# Designing a minibinder for a PAS domain-containing protein from Priestia

Target sequence: MKDYMLEFFPYSYFKINSKGSILVNSKRAHALFNIPLDLLTIIHIDDQPRALELLTSFAHNEPLTTSLRLRMVNGSFIDFTCTINWEQSIGHLVCIEKTPLVS

Starting binder: QLAVLFLKLYAEVDKNDEPPDEEIRKKASELQKGFESGDERKIISVLRELKRLLRRRRRRRRR

Modelled complex:
Amino acid sequence: MKDYMLEFFPYSYFKINSKGSILVNSKRAHALFNIPLDLLTIIHIDDQPRALELLTSFAHNEPLTTSLRLRMVNGSFIDFTCTINWEQSIGHLVCIEKTPLVS
Amino acid sequence: QLAVLFLKLYAEVDKNDEPPDEEIRKKASELQKGFESGDERKIISVLRELKRLLRRRRRRRRR
């Protein structure tokens, strides 16, 4: 089930634990990023405090959305709208480019 | 909006251990087509329906 849905999903998805370890990622995420063991590794240094807020938001029952600059496979940083929803200690994170460059 | 609906869908997918049946595969294909056409209303409708189907299937088959 998960592999089938992750193949069709057009956005970057990450399943993470409360420490930010990446457990599962979508095909789109694999195409855009060098997938690390730790999500914080691809986040811009100036955005680390906001990223930590996402990771510590597991105590809330509501999704949290913020902007994070993520390092792409080519080394450049792109601004993404990142939304996380926690179910217990498992986070479901979706990252969508804020200004998609479609050609 | 769409991001929240996707997150809730993936939470249901993560809880569902069985392979997709024909109905779920059809809805997943409709979702992909909605994204390709940029039809936001269709995307929202399909996402909600997929979530409902996955919840119903999980509840029926869970012991």

All structures and outcomes here are model predictions, not experimental measurements.

## 1. Val13→Glu

Is any binding penalty predicted from Val13→Glu in the binder?

Result: None, and no bonus either, so the starting design remains the running best. In the binder's first helix, valine touches the target's Met1, Lys2 and Met5. Glutamate gives up Met5, which the binder's Leu9 picks up, perhaps compensating.

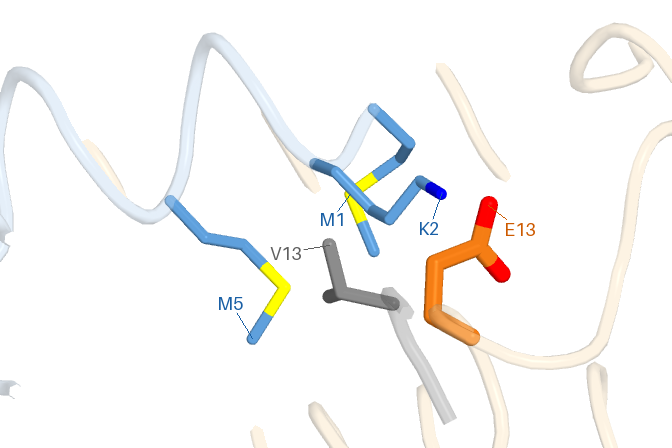
Val13→Glu beside target Met1, Lys2 and Met5, with the old side chain gray, the new one orange and the target blue. Only one of the repeated predictions is pictured each time, with dashes for its possible hydrogen bonds; the description keeps to bonds found in a majority of the models.

## 2. Asp14→Tyr/Gln32→Val

How should this candidate rank against the running best in predicted binding?

Result: Below it. The binder's Asp14 forms salt bridges with target Lys2 and Lys15, while its Gln32, in the second helix, meets target Phe8. The candidate cannot be placed reliably on the target. Losing a negative charge between lysines is a plausible cause, though neither substitution is tested alone.

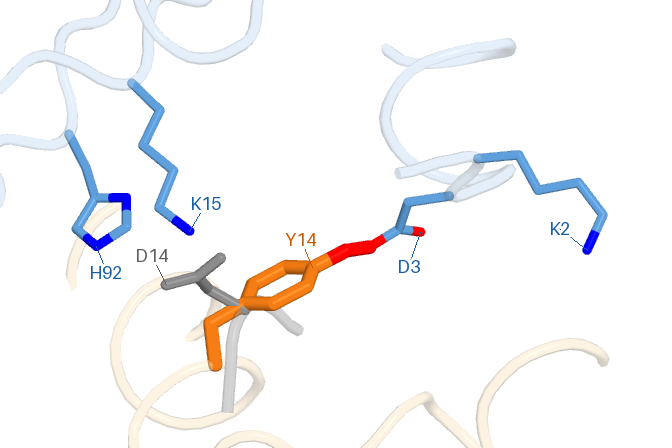
Asp14→Tyr with target Lys2, Asp3, Lys15 and His92.

## 3. Ala3→Val/Phe35→Tyr

What does Ala3→Val/Phe35→Tyr do to predicted affinity?

Result: It leaves it about the same, and the pair is set aside. Valine extends binder position 3 from target Thr83 to Val94 and Ile96. In the second helix, Tyr35 keeps target Pro10 but exchanges Tyr11 for Phe8 and Phe9. The added nonpolar contact brings no clear benefit.

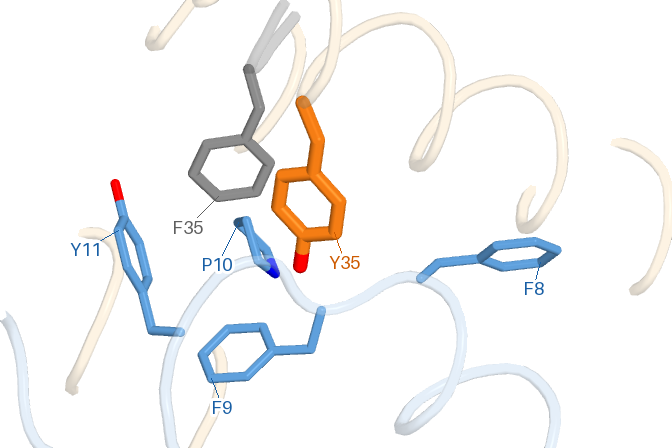
Phe35→Tyr with target Phe8, Phe9, Pro10 and Tyr11.

## 4. Asn16→Gln/Glu18→Lys

If we introduce Asn16→Gln/Glu18→Lys, does predicted binding go down?

Result: No, it holds steady, and the running best stands. Both original residues lie in a binder loop and only graze target Met1. The longer Gln16 settles against it, while Lys18 makes no lasting contact. That peripheral position may explain why reversing a charge is tolerated.

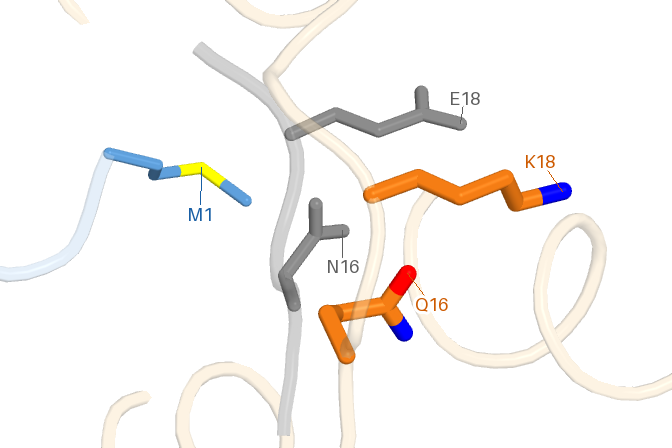
Asn16→Gln/Glu18→Lys near target Met1.

## 5. Arg25→Gln/Ala28→Gly

What consequence does Arg25→Gln/Ala28→Gly have for modelled binding?

Result: Essentially none, so neither is kept. Both second-helix residues start out just brushing target Tyr4. Gln25 rests against it and adds a backbone hydrogen bond, while Gly28, lacking a side chain, only skims Tyr4 and Phe8. The binder's Ala11 also leaves target Glu87, so small gains and losses may cancel.

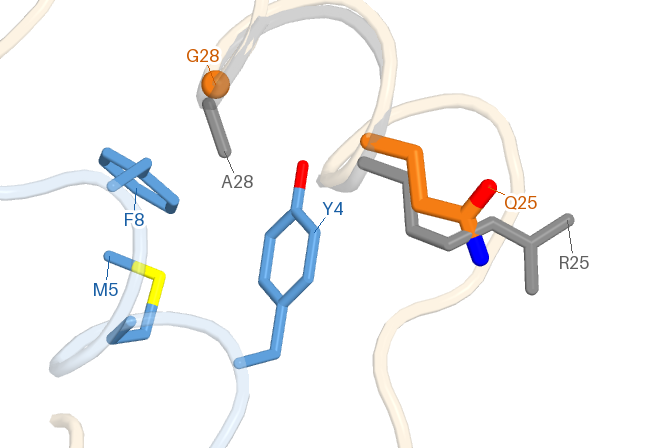
Arg25→Gln/Ala28→Gly with target Tyr4, Met5 and Phe8.

## 6. Ala28→Ile/Gln32→Ala

Is a binding penalty expected from Ala28→Ile/Gln32→Ala?

Result: No, a bonus, and this becomes the running best. Where the binder's Ala28 hardly reached the target, isoleucine lies against Met1, Tyr4 and Phe8. Ala32 keeps glutamine's contact with target Phe8 and adds Tyr4. The pair probably gives these greasy side chains a better-fitting nonpolar surface, though the credit cannot be divided.

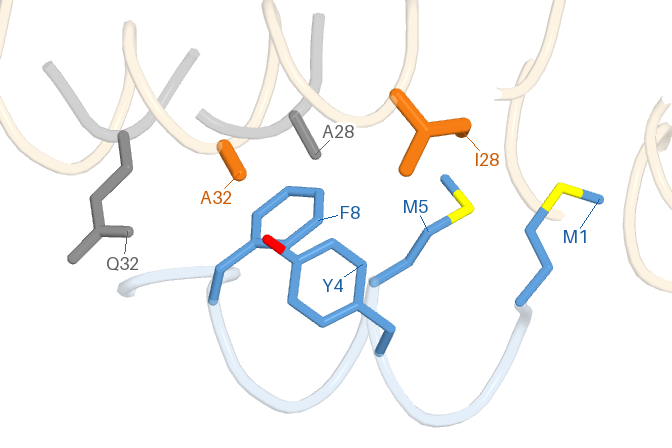
Ala28→Ile/Gln32→Ala with target Met1, Tyr4, Met5 and Phe8.

## 7. Val4→Gln/Leu7→Val

Where does this candidate rank against the running best in predicted binding?

Result: Level with it, and it is not adopted. The binder's Gln4 touches target Pro63, as valine did. Its Leu7 spreads across the target's strands, and the shorter Val7 covers less but retains Asn85, His92 and Val94. A new hydrogen bond from binder Lys8 to target Asn85 may offset the difference.

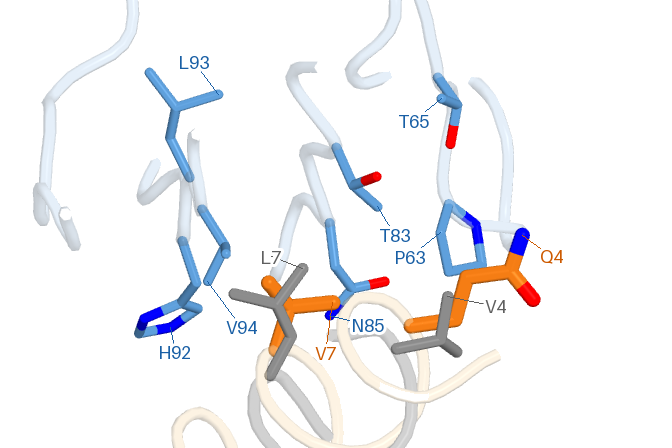
Val4→Gln/Leu7→Val with target Pro63, Thr83, Asn85, His92 and Val94.

## 8. Leu7→Lys/Tyr10→Phe

What does Leu7→Lys/Tyr10→Phe do to computed affinity?

Result: It reduces it, and the pair is dropped. The binder sits differently, and of leucine's broad strand contacts, Lys7 retains only target Asn85. Phe10 leaves tyrosine's partners Lys2, Met5 and Leu6 for target Phe9, His92 and Val94, keeping Tyr13. A charge probably fits poorly where leucine nestled, but either substitution could contribute.

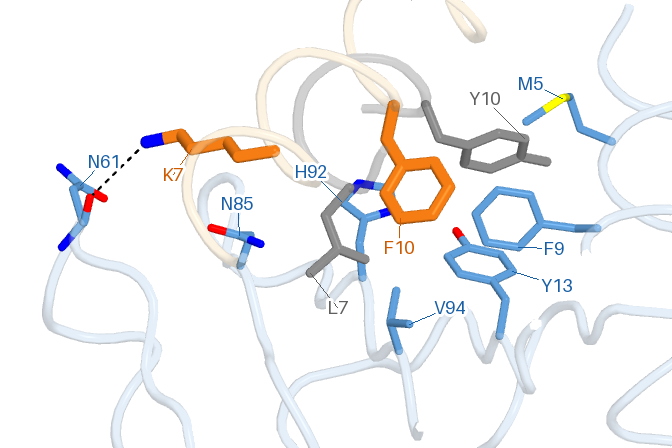
Leu7→Lys/Tyr10→Phe with target Phe9, Tyr13, Asn85, His92 and Val94.

## 9. Tyr10→Phe/Leu31→Ile

If we introduce Tyr10→Phe/Leu31→Ile, does predicted binding go down?

Result: Yes, it drops, so the running best stays. Without the hydroxyl, binder position 10 keeps target Met5 and Tyr13 and gains Phe9, but loses Lys2 and Leu6. In the second helix, Ile31 loses leucine's hold on target Phe8, perhaps because it branches closer to the backbone. Either loss could matter.

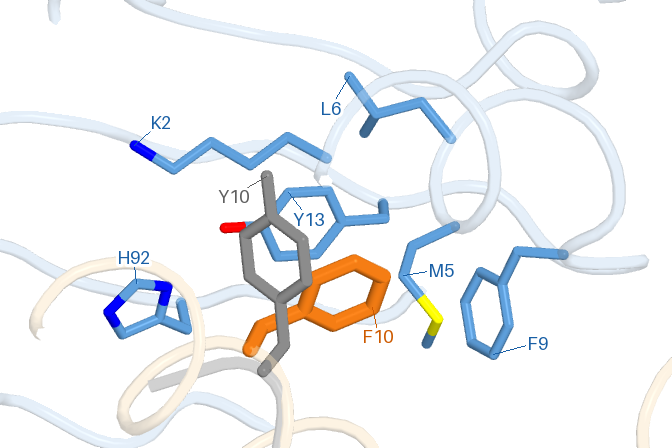
Tyr10→Phe with target Lys2, Met5, Leu6, Phe9 and Tyr13.

## 10. Leu7→Val/Asn16→Phe

What consequence does Leu7→Val/Asn16→Phe have for predicted binding?

Result: It becomes stronger, making this the running best. The binder's Val7 releases target Tyr13, Thr83 and Ile84 but holds Asn85, His92, Leu93 and Val94. In the loop, Phe16 reaches target Met1, which Asn16 did not steadily touch. Aromatic rings pair well with methionine, and Val7 brought no gain in candidate 7, so Phe16 is the likelier contributor, although it is not isolated.

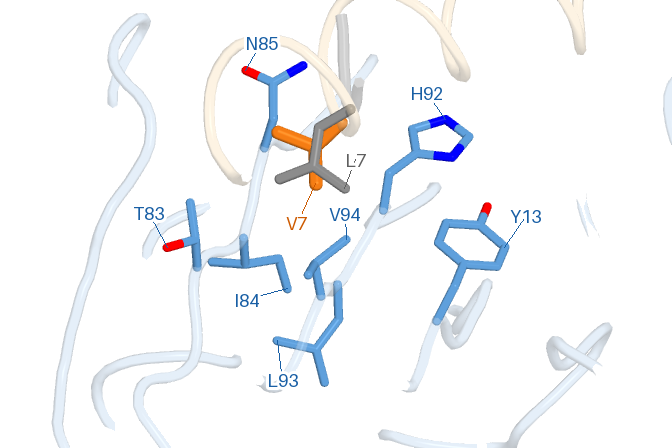
Leu7→Val with target Thr83, Asn85, His92, Leu93 and Val94.

## 11. Val13→Leu/Lys15→Asn

Any predicted binding penalty from Val13→Leu/Lys15→Asn?

Result: Yes, a large one, and both are discarded. The binder's Lys15 forms a salt bridge with target Glu87, whereas the short, neutral Asn15 finds no steady partner. Leu13 keeps target Met1 and Met5 but loses Lys2. The broken charge pair is a reasonable suspect, though leucine's different shape may also hurt.

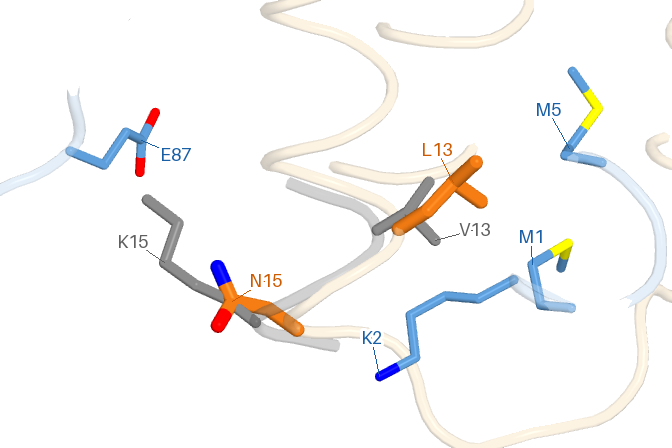
Val13→Leu/Lys15→Asn with target Met1, Lys2, Met5 and Glu87.

## 12. Leu9→Phe/Ile28→Met

How does this candidate compare with the running best in modelled binding?

Result: It comes out level and is not carried forward. The binder's Phe9 touches target Met5 just as leucine did. Its Met28 preserves isoleucine's contacts with target Met1, Tyr4 and Phe8 and adds Met5. This patch seems to accept more than one hydrophobic shape.

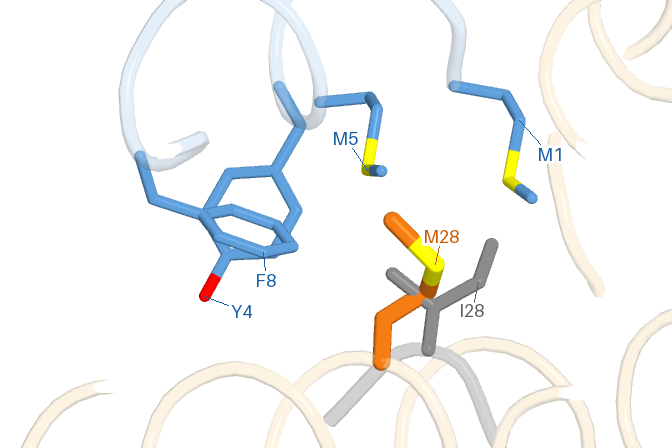
Ile28→Met with target Met1, Tyr4, Met5 and Phe8.

## 13. Asp14→Tyr/Leu31→Val

What does Asp14→Tyr/Leu31→Val do to predicted affinity?

Result: It reduces it sharply, leaving the running best in place. No dependable bound arrangement emerges. Tyrosine cannot reproduce the salt bridges from binder Asp14 to target Lys2 and Lys15, and valine may fall short of target Phe8, which Leu31 touched. The echo of candidate 2 points toward Asp14 without proving it responsible.

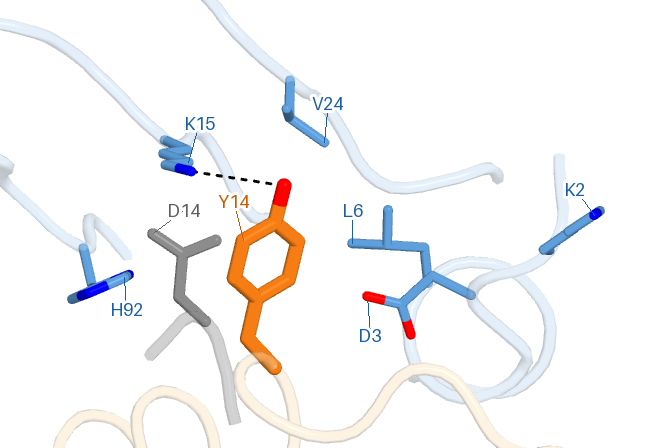
Asp14→Tyr with target Lys2, Leu6, Lys15 and His92.

## 14. Val13→Ile/Phe35→Tyr

If we introduce Val13→Ile/Phe35→Tyr, is binding expected to go down?

Result: Yes, steeply, and neither is retained. The binder's Ile13 keeps target Lys2 and Met5 but loses Met1. Its Tyr35 leaves target Phe8 and Phe9, stays with Pro10, gains Tyr11 and hydrogen-bonds to Arg28. Tyr35 was tolerated in candidate 3, so Ile13 or the changed surroundings may be responsible. A new hydrogen bond does not guarantee improvement.

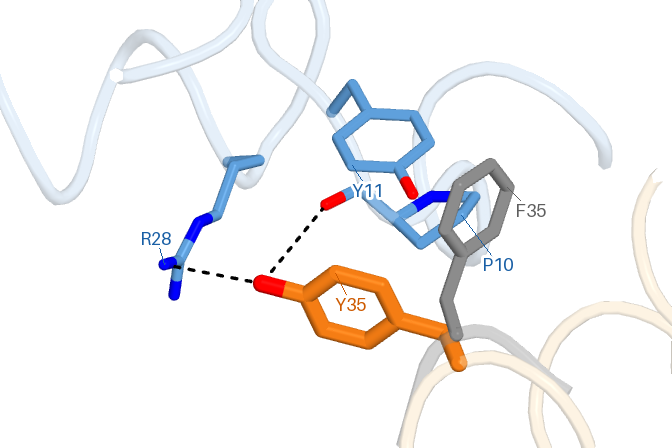
Phe35→Tyr with target Pro10, Tyr11 and Arg28, the old binder overlaid on the new pose.

## 15. Tyr10→Gln

What consequence does Tyr10→Gln have for computed binding?

Result: It becomes stronger, and this is the new running best. The binder's Tyr10 lay against target Lys2, Leu6 and Tyr13. Glutamine keeps Tyr13, adds His92 and hydrogen-bonds to Lys2. Here the substitution alone earns the credit. A flexible amide probably suits this partly polar site better than a bulky ring, consistent with the declines of both Phe10 candidates.

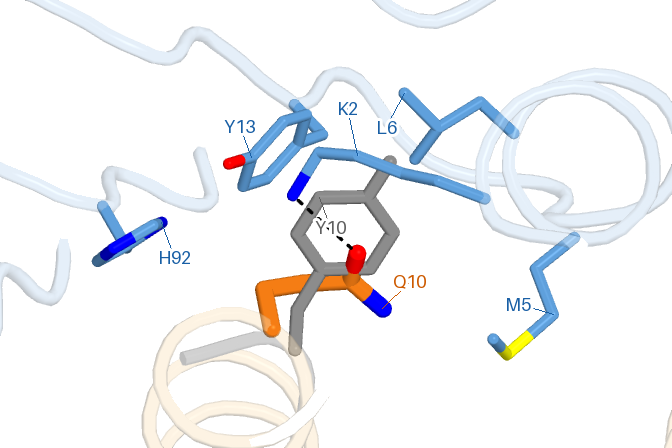
Tyr10→Gln with target Lys2, Leu6, Tyr13 and His92.

## 16. Val4→Phe/Pro20→Gln

Is any binding penalty predicted from Val4→Phe/Pro20→Gln?

Result: Yes, a heavy one, so the pair is rejected. The binder's Phe4 touches only target Pro63, like valine, while Gln20 loses proline's contact with target Met1. Binder Leu54 also leaves Met1, and Gln10 loses its hydrogen bond to target Lys2. A loosened loop or a crowded position 4 could explain the decline.

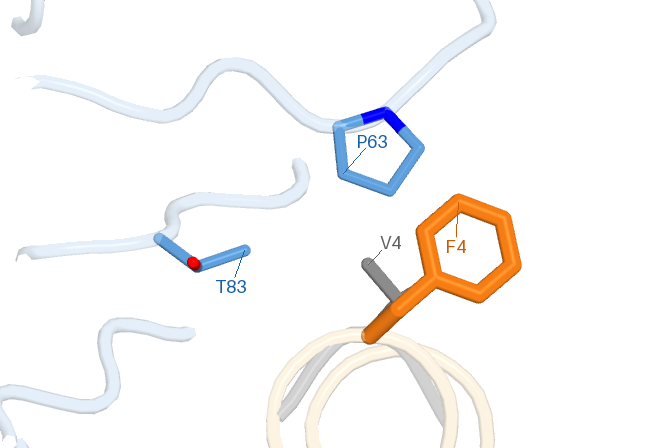
Val4→Phe with target Pro63 and Thr83.

## 17. Pro20→Phe/Ala32→Arg

Where should this candidate rank against the running best in predicted binding?

Result: Alongside it, so nothing is carried forward. The binder's Phe20 keeps target Met1 and adds Lys2, suggesting that proline itself is dispensable. Arg32 retains target Phe8 and hydrogen-bonds to Tyr4. Meanwhile, target Lys2 loses its bonds to binder Gln10 and Asp14, which may cancel those gains.

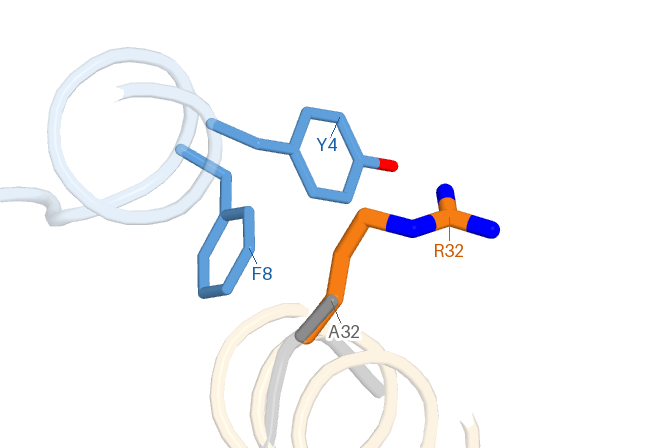
Ala32→Arg with target Tyr4 and Phe8.

## 18. Lys42→Arg

What does Lys42→Arg do to modelled affinity?

Result: It leaves it essentially alone, and lysine stays. Position 42 lies in the binder's third helix, where neither side chain makes lasting contact with the target. A swap that preserves charge away from the interface has little to act on.

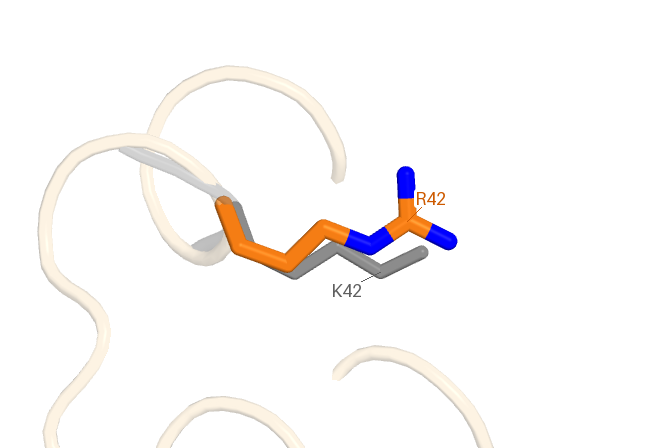
Lys42→Arg, with no target residue near enough to show.

## 19. Val13→Ala

If we introduce Val13→Ala, does predicted binding go down?

Result: Yes, it drops, and valine stays. The binder's Val13 rests against target Lys2 and Met5, which alanine only grazes. Binder Asp14 also loses its salt bridge to Lys2, and Gln10's hydrogen bond moves to that residue's backbone. Alanine is probably too small to support this corner of the interface.

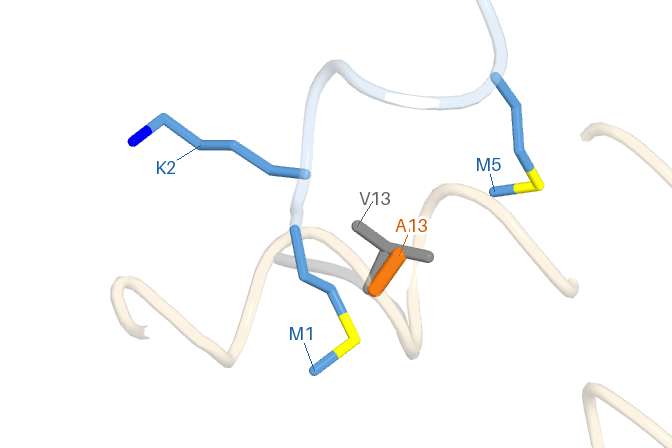
Val13→Ala with target Met1, Lys2 and Met5.

## What the predictions favor

The overall best is candidate 15, which carries Leu7→Val/Tyr10→Gln/Asn16→Phe/Ala28→Ile/Gln32→Ala. It has a confidently modelled interface and is predicted to bind far better than the starting design.

Final binder: QLAVLFVKLQAEVDKFDEPPDEEIRKKISELAKGFESGDERKIISVLRELKRLLRRRRRRRRR

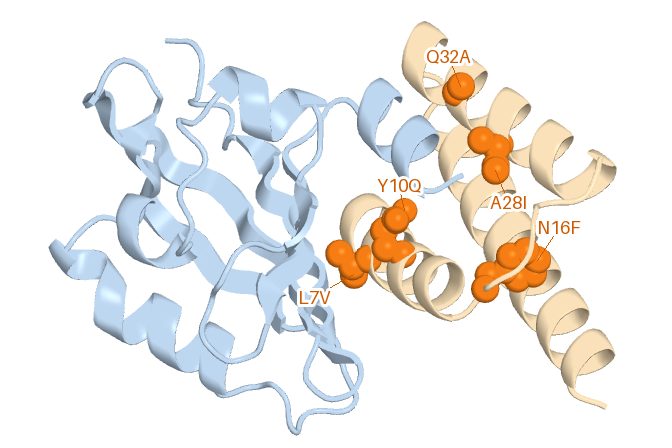
The final complex, with the target pale blue, the binder pale orange and side chains that differ from the start as orange spheres.

Along the binder's first helix, the predictions favor a nonpolar residue at position 7, valine or leucine, against the target's strands around Asn85, His92 and Val94. Position 10 does best with glutamine, within hydrogen-bonding reach of target Lys2. Position 13 suits valine beside target Lys2 and Met5: alanine seems too small, glutamate is tolerated in the starting design, and leucine and isoleucine appear only in pairs that fare far worse. Complementary charges are worth keeping, with binder Asp14 facing target Lys2 and Lys15, and binder Lys15 facing target Glu87.

The binder's loop and second helix do best with hydrophobic cover for the target's N-terminal stretch. Phe16 and Pro20 meet target Met1, isoleucine or methionine at 28 spans target Met1, Tyr4 and Phe8, and Leu31, Ala32 and Phe35 surround target Phe8.

The predictions argue against alanine at binder position 13. On the less certain evidence of paired substitutions, they also discourage lysine at 7, phenylalanine at 10, removing the charge at 14 or 15, isoleucine or valine at 31, and phenylalanine at 4 combined with glutamine at 20.